Client: The target is the SET domain of the human lysine methyltransferase KMT5A: EGMKIDLIDGKGRGVIATKQFSRGDFVVEYHGDLIEITDAKKREALYAQDPSTGCYMYYFQYLSKTYCVDATRETNRLGRLINHSKCGNCQTKLHDIDGVPHLILIASRDIAAGEELLYDYG

The starting binder is a nanobody: QLQLVESGGGLVQAGGSMRLSCAASGTISIYAMGWHRQAPGKQRELVAKIIAGLPIYDDSVKGRFTISRDNTKNTVYLQMNSLKVEDTAVYYCAARLSKKTYKYYWGQGTQVTVSS

Backbone model:
Amino acid sequence: EGMKIDLIDGKGRGVIATKQFSRGDFVVEYHGDLIEITDAKKREALYAQDPSTGCYMYYFQYLSKTYCVDATRETNRLGRLINHSKCGNCQTKLHDIDGVPHLILIASRDIAAGEELLYDYG
Amino acid sequence: QLQLVESGGGLVQAGGSMRLSCAASGTISIYAMGWHRQAPGKQRELVAKIIAGLPIYDDSVKGRFTISRDNTKNTVYLQMNSLKVEDTAVYYCAARLSKKTYKYYWGQGTQVTVSS
Repeated sequence: EGMKIDLIDGKGRGVIATKQFSRGDFVVEYHGDLIEITDAKKREALYAQDPSTGCYMYYFQYLSKTYCVDATRETNRLGRLINHSKCGNCQTKLHDIDGVPHLILIASRDIAAGEELLYDYG
Repeated sequence: QLQLVESGGGLVQAGGSMRLSCAASGTISIYAMGWHRQAPGKQRELVAKIIAGLPIYDDSVKGRFTISRDNTKNTVYLQMNSLKVEDTAVYYCAARLSKKTYKYYWGQGTQVTVSS
């Protein structure tokens, strides 16, 4: 799928491109449980009881409603592991499938194999 | 070391308004900022936060409180309108530096007292 997990100095896990991506290319979905704010607040309260737990909750607004994708559960999907940069090479985009928003990452510039994938968490 | 300094608290009559401010020290990028409150004998609870540019409110303050953030000053504001006696609490500024952790940094708190 054009990427792999690696250990990044000072960050822990990260995701490295293993192929070239052109600007505008689909990179990966930020996959997890799509939930609304009421449920997200309950989950945050539970997860925060262990501060060593990593935070994988991504909030976004779609059609004037606030949602969260909760990717806390480990899976074989890599979107949840992509790290932050203000000057990254990916950007988030909402993709609607039958009224259901999907959070995807697209290349915001050309990406060479070997580069760490990074996007601005906001 | 991140420091959060709240200001703007005090005494106000029910139905009145008050604005709280919280400035974070330094030029560090801050992922989320917000306000929590703790009434006497109760646990600290979320009032409002801004995360990923999105305001999130507790249901008890929706429509009455407005949170805003000035990223150039690392400052978060809470405009509180239509105040009720039930809003009486110590209000704490809270910040998360990183999306990757649930670690919060807290201010010292500012007292808000709403009299009938």

Where do they meet?

Consultant: The nanobody's CDR2 covers target Ile37 and the strand around Tyr59, while CDR3 reaches the loops carrying Cys55 and Tyr121. Both CDRs bring positive charge to Glu44, on a target helix. Numbering runs sequentially along each chain, with no antibody scheme. Every structure here is predicted, and every binding outcome is inferred rather than measured.

Client: What does L54P do? In CDR2, Leu54 rests against target Tyr59, Phe60 and Gln61.

Consultant: The mutant is less likely to bind, by the model, so the starting design remains our reference, the best so far. No reliable pose emerges, but proline probably cannot cover the strand as leucine does.

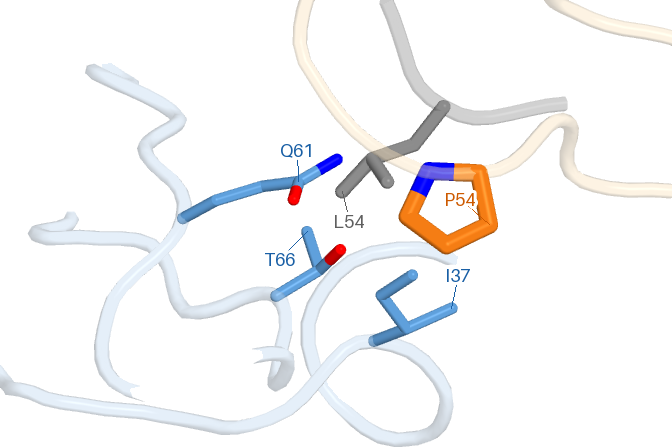
L54P near target Ile37, Gln61 and Thr66, with the old binder overlaid on the new pose (old side chain gray, new orange, target blue). Only one of the repeated predictions is pictured each time, with dashes for its possible hydrogen bonds; the description keeps to bonds found in a majority of the models.

Client: And I51L/A52F/T101W? In CDR2, Ile51 contacts target Tyr59, and Ala52 grazes Tyr59, Tyr121 and Gly122. CDR3's Thr101 skims target Pro51, Thr53 and Cys55.

Consultant: The model makes binding less likely. Placement is uncertain; the added rings may crowd the interface, though no single replacement can be blamed.

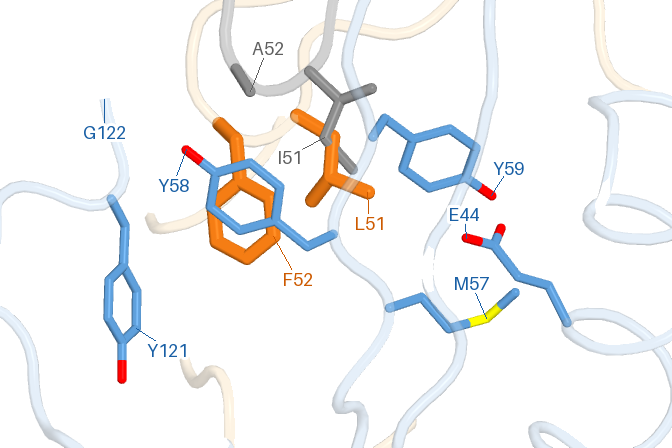
A52F and I51L, with target Tyr59, Tyr121 and Gly122.

Client: What about K99F? CDR3's Lys99 hydrogen-bonds to target Tyr30 and leans on Tyr121.

Consultant: It is about as likely to bind, by the model, and the reference stays. Its contacts are unresolved, but the tie suggests that lysine's charge is dispensable here.

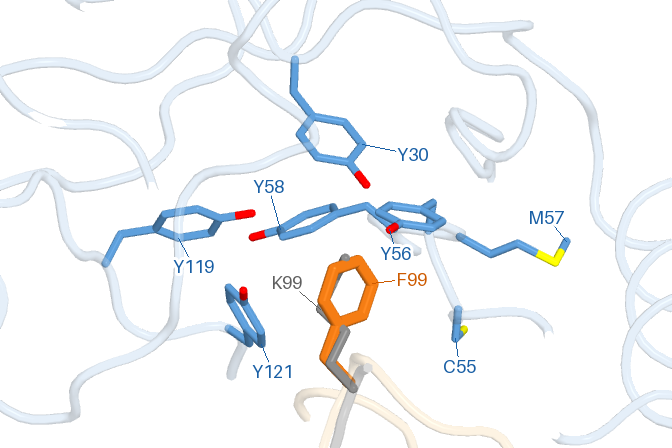
K99F among target Tyr30, Tyr56 and Tyr121.

Client: How about Y31F/K99P/K100H? Besides Lys99, this changes CDR1's Tyr31, which brushes target Met57, Tyr121 and Gly122, and CDR3's Lys100, which pairs backbones with target Cys55 and hydrogen-bonds to Asn83.

Consultant: Predicted binding becomes less likely. With no trustworthy pose, this mutant alone cannot tell us which replacement is responsible.

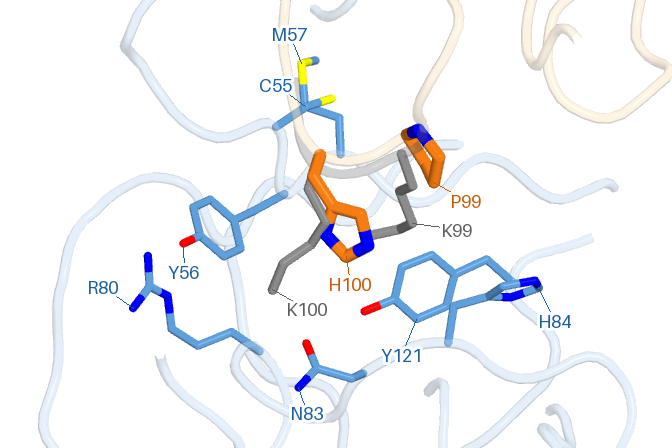
K100H and K99P, with target Cys55, Asn83 and Tyr121.

Client: What if K100H comes alone, changing just that partner of target Cys55 and Asn83?

Consultant: By the model, it too is less likely to bind. The geometry is unsettled, but histidine may lack the reach or charge that lysine supplies in this version of the loop.

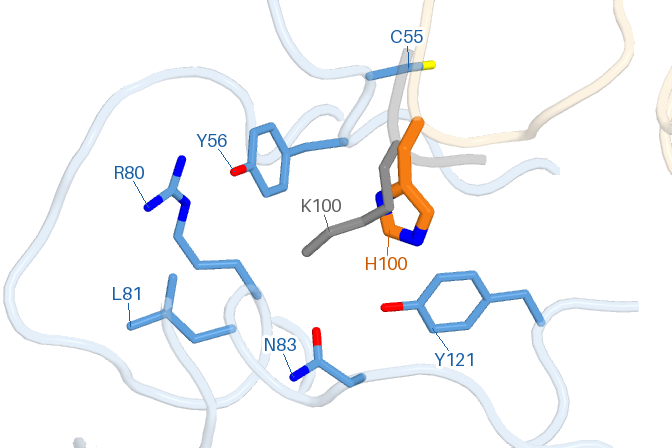
K100H beside target Cys55, Arg80 and Asn83.

Client: And K99P alone, replacing the lysine that meets target Tyr30 and Tyr121?

Consultant: This mutant is more likely to bind, by the model, and becomes the reference. Pro99 stays against target Tyr121 without the Tyr30 bond, and binder Tyr102 gains contact with target Gly54. Since phenylalanine brought no gain, proline's restricted backbone may be what helps, holding CDR3 in a suitable shape.

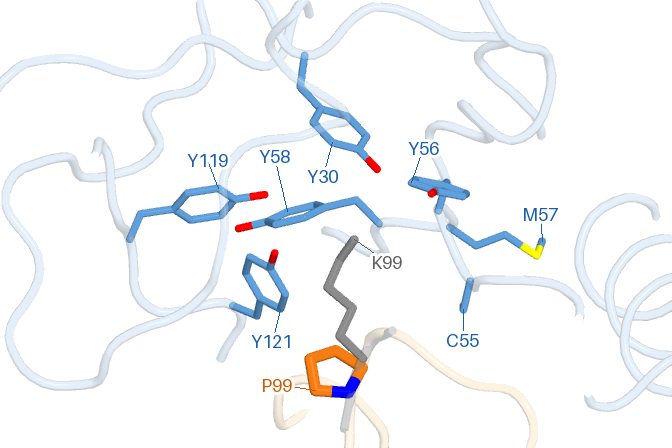
K99P with target Tyr30, Met57 and Tyr121.

Client: How does K100H fare beside Pro99? Lys100 now hydrogen-bonds to the target backbone at Cys55 and Arg80, and both bonds to and lies against Tyr121.

Consultant: Binding is far less likely, according to the model. No dependable pose results; perhaps the stiffened loop cannot adjust to a shorter side chain.

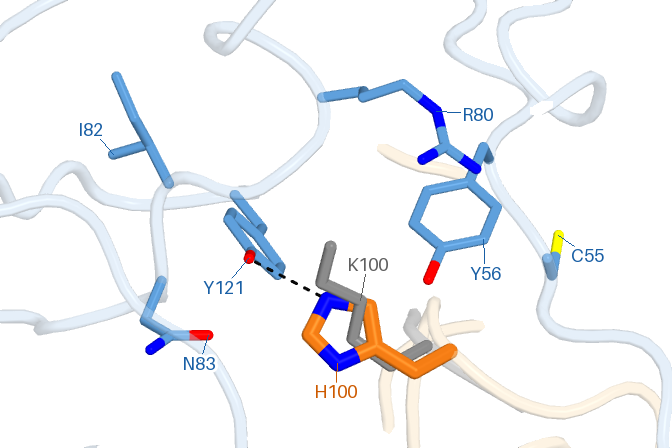
K100H near target Cys55, Arg80 and Tyr121.

Client: What does P99I do to the binder's contact with target Tyr121?

Consultant: The model rates this mutant far less likely to bind, and leaves that contact uncertain. Isoleucine is nonpolar too, so the loss supports the idea that proline contributes backbone shape.

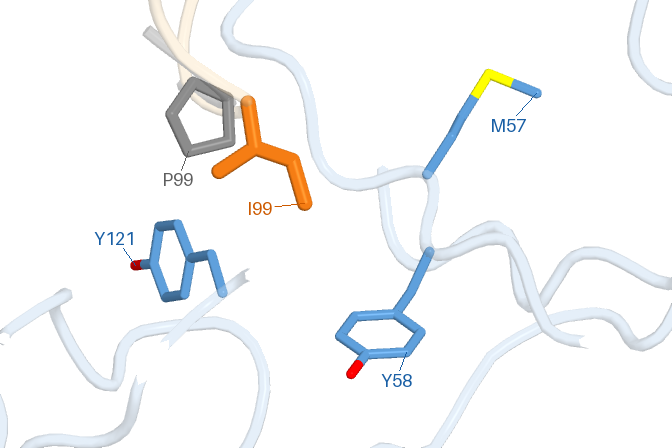
P99I beside target Met57, Tyr58 and Tyr121.

Client: Back in CDR2, Ile56 nestles among target Ile37, Lys41 and Tyr59. What happens with I56F?

Consultant: It comes out far less likely to bind in the prediction. The binder has no clear placement, and a plausible reason is that the rigid ring overfills a space suited to isoleucine.

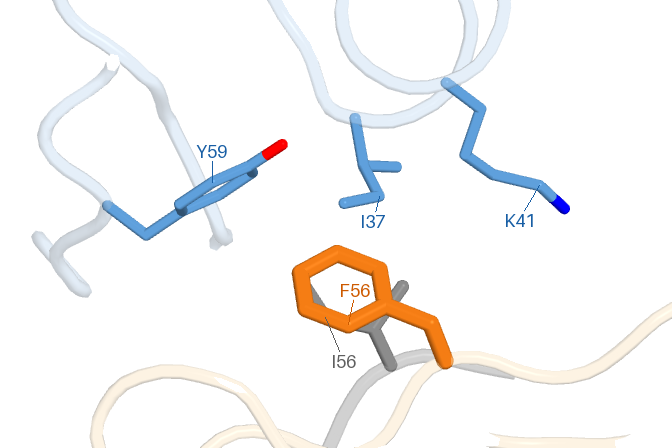
I56F among target Ile37, Lys41 and Tyr59.

Client: And Y104L? CDR3's Tyr104 hydrogen-bonds to target Glu44.

Consultant: Binding is slightly more likely, by the model, so Y104L joins K99P in the reference. Leu104 makes no lasting target contact. The hydrogen bond appears expendable, but the contacts don't explain the gain.

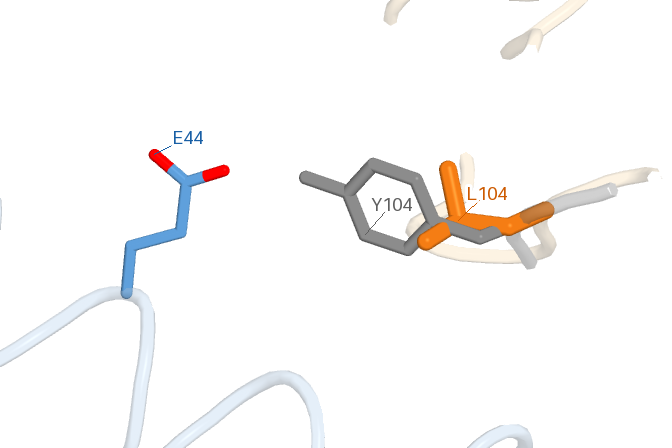
Y104L with target Glu44.

Client: What of R96S/K100D/Y102T in CDR3? Arg96 forms a salt bridge with target Glu44, Lys100 holds Cys55, Arg80 and Tyr121, and Tyr102 covers a patch including Glu44, Tyr47 and Cys55.

Consultant: That mutant is far less likely to bind, by the model, and lacks a convincing pose. Lost positive charge, an added acid or lost aromatic packing could each contribute.

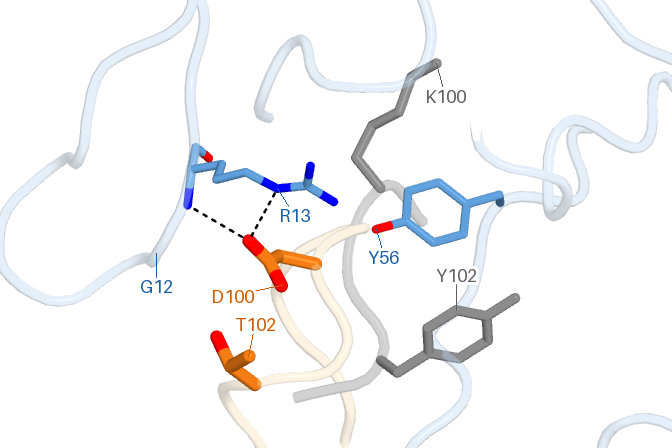
K100D and Y102T near target Gly12, Arg13 and Tyr56, with the old binder overlaid on the new pose.

Client: With Leu104 present, what does K100H do? Lys100 still engages target Cys55, Arg80 and Tyr121.

Consultant: The model finds it less likely to bind, so lysine stays. His100 keeps the backbone pairing with target Cys55, hydrogen-bonds to Tyr30 and Tyr119, and sits against Tyr56, Tyr119 and Tyr121. However, the Arg80 bond disappears and binder Leu54 loses target Tyr59, which may outweigh the new contacts.

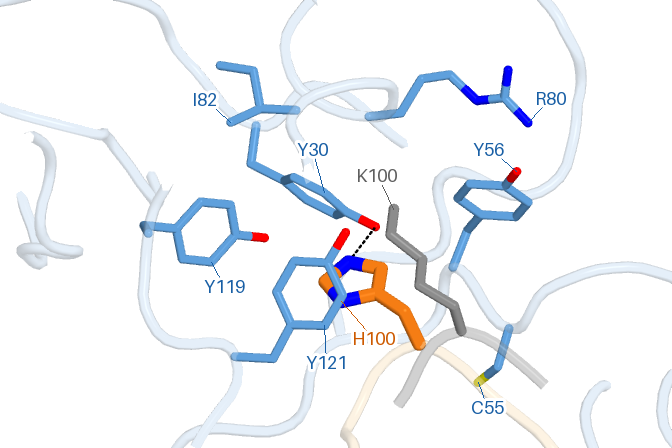
K100H among target Tyr30, Tyr56, Tyr119 and Tyr121.

Client: How about R96P/T101S/Y102R? Arg96 pairs with target Glu44, Thr101 lightly touches Pro51 and Cys55, and Tyr102 spans the patch around Glu44, Tyr47 and Cys55.

Consultant: By the model it is more likely to bind, and all three replacements enter the reference. Arg102 takes over the salt bridge to target Glu44, lies along Tyr47 and the Cys55 loop, and hydrogen-bonds to Gly54's backbone. Pro96 has no persistent contact, and Ser101 only grazes target Cys55. Arginine may suit this spot by supplying both charge and packing, though its share isn't isolated.

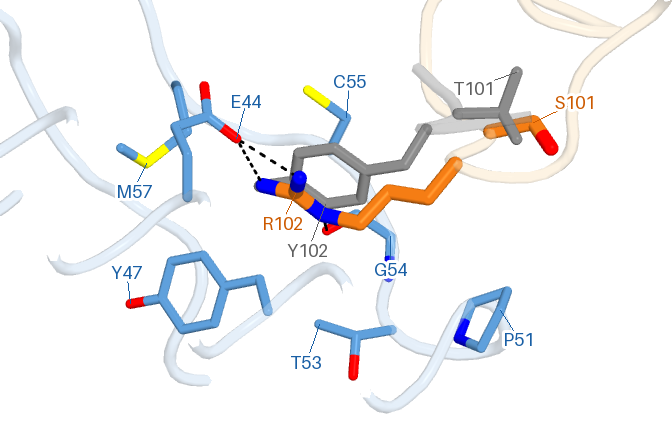
Y102R and T101S with target Glu44, Tyr47, Gly54 and Cys55.

Client: And P96R/K100H? Pro96 has no steady partner, while Lys100 touches target Tyr56 and Tyr121 and bonds to the backbone of Cys55, Arg80, Leu81 and Ile82.

Consultant: Modelled binding becomes far less likely. Without a reliable structure, the cause is open: lysine's bonds may be missed, or the restored Arg96 may compete with Arg102 for target Glu44.

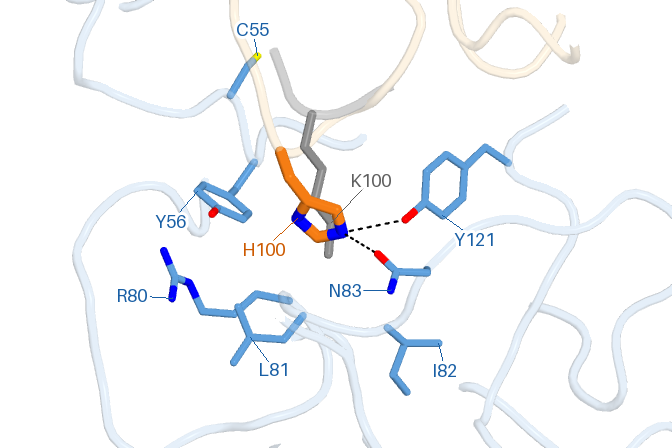
K100H near target Arg80, Leu81 and Ile82.

Client: What about Y31F/K100H? Binder Tyr31 now rests on target Tyr121, and Lys100 has those same partners.

Consultant: This pair is slightly more likely to bind, by the model, and is carried forward. Phe31 stays on target Tyr121. His100 hydrogen-bonds to Cys55's backbone and to Tyr121, fitting against the Tyr56 and Tyr121 rings, while binder Lys103 gains contact with target Pro51. Histidine alone hurt earlier references, so Phe31 or the remodelled CDR3 may be accommodating it; neither replacement earns the credit separately.

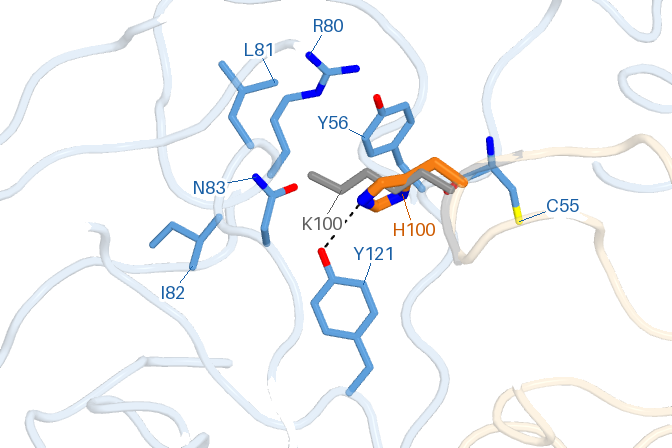
K100H with target Cys55, Tyr56 and Tyr121.

Client: What follows from G53L/P96A/R102G? Binder Gly53, in CDR2, and Pro96 lack stable target contacts. Arg102 bridges to target Glu44, bonds to Gly54 and touches Tyr47, Thr53 and Cys55.

Consultant: The prediction is that binding is far less likely. No firm pose appears. Removing arginine's side chain is a natural suspect, although the other replacements could distort their loops.

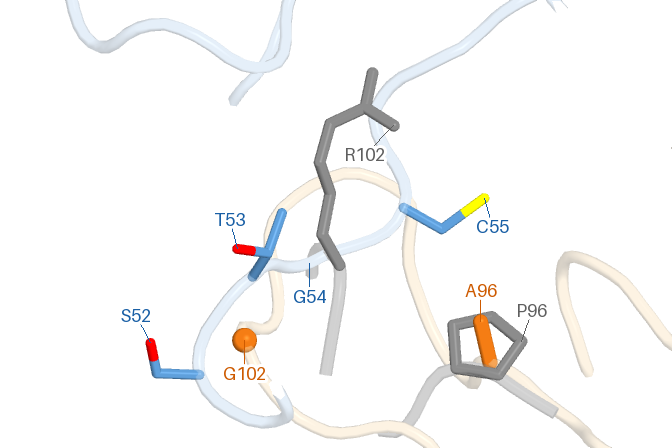
R102G and P96A near target Thr53, Gly54 and Cys55, with the old binder overlaid on the new pose.

Client: And K49H/Y57Q/R102L? CDR2's Lys49, like Arg102, forms a salt bridge with target Glu44, and binder Tyr57 hydrogen-bonds through its backbone to target Lys41.

Consultant: The model judges it far less likely to bind and cannot place it with confidence. Target Glu44 loses its positively charged partners, a likely cause, though the effects are entangled.

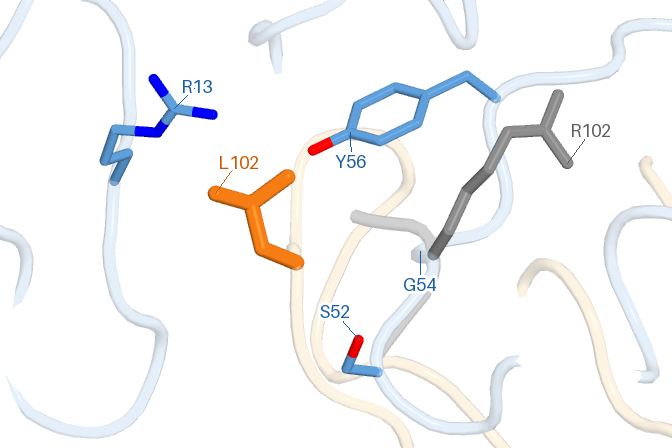
R102L near target Arg13, Gly54 and Tyr56, with the old binder overlaid on the new pose.

Client: What does R102T do alone, where arginine links target Glu44, Tyr47 and the Cys55 loop?

Consultant: It leaves the nanobody far less likely to bind, by the model. The new contacts are unclear, but this replacement isolates Arg102's importance. Threonine is uncharged and probably too short to span helix and loop, as arginine and the earlier tyrosine do.

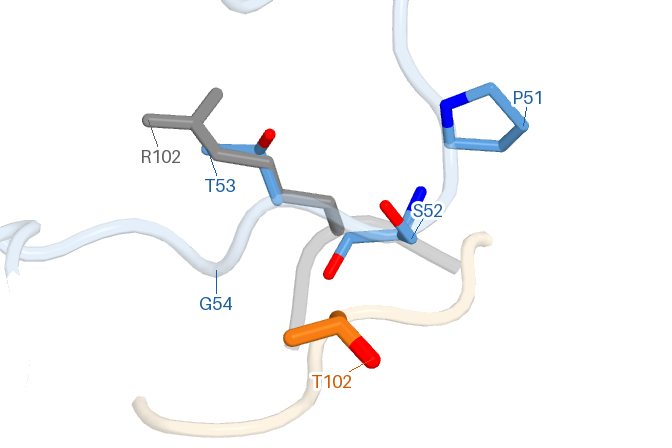
R102T near target Pro51, Thr53 and Gly54, with the old binder overlaid on the new pose.

Client: Which design is best overall?

Consultant: The one carrying Y31F/R96P/K99P/K100H/T101S/Y102R/Y104L: QLQLVESGGGLVQAGGSMRLSCAASGTISIFAMGWHRQAPGKQRELVAKIIAGLPIYDDSVKGRFTISRDNTKNTVYLQMNSLKVEDTAVYYCAAPLSPHSRKLYWGQGTQVTVSS

By the model it is far more likely to bind than the start, with moderate confidence in its predicted interface.

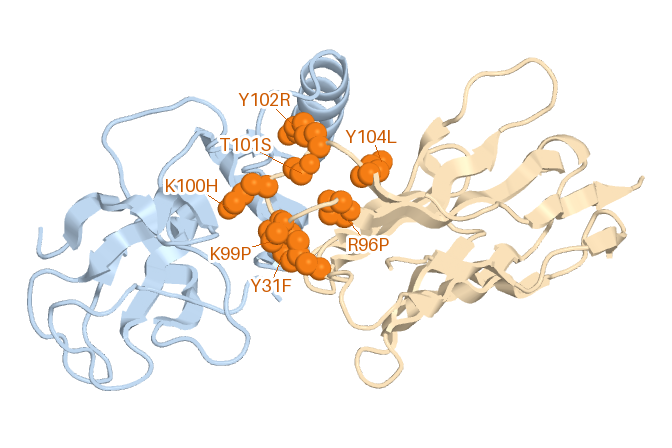
The final complex, with the target pale blue, the binder pale orange and side chains that differ from the start as orange spheres.

Client: So what does this target want from a binder?

Consultant: The predictions favor positive charge around target Glu44, supplied by binder Lys49 and Arg102, with the long arginine also reaching the Cys55 loop. In CDR2, they favor keeping the aliphatic Ile51, Leu54 and Ile56 around target Tyr59. Nearby, binder Asp59 and the backbone of Tyr57 engage target Lys41.

Around target Tyr121, they favor proline at binder position 99, alongside a ring at 31 and a hydrogen-bonding residue at 100 whose backbone pairs with target Cys55. Lysine is the safer choice at 100, since histidine comes out ahead only with Phe31 and the remodelled CDR3.

They argue against proline at binder position 54, phenylalanine at 56, isoleucine at 99, and a short, uncharged side chain at 102.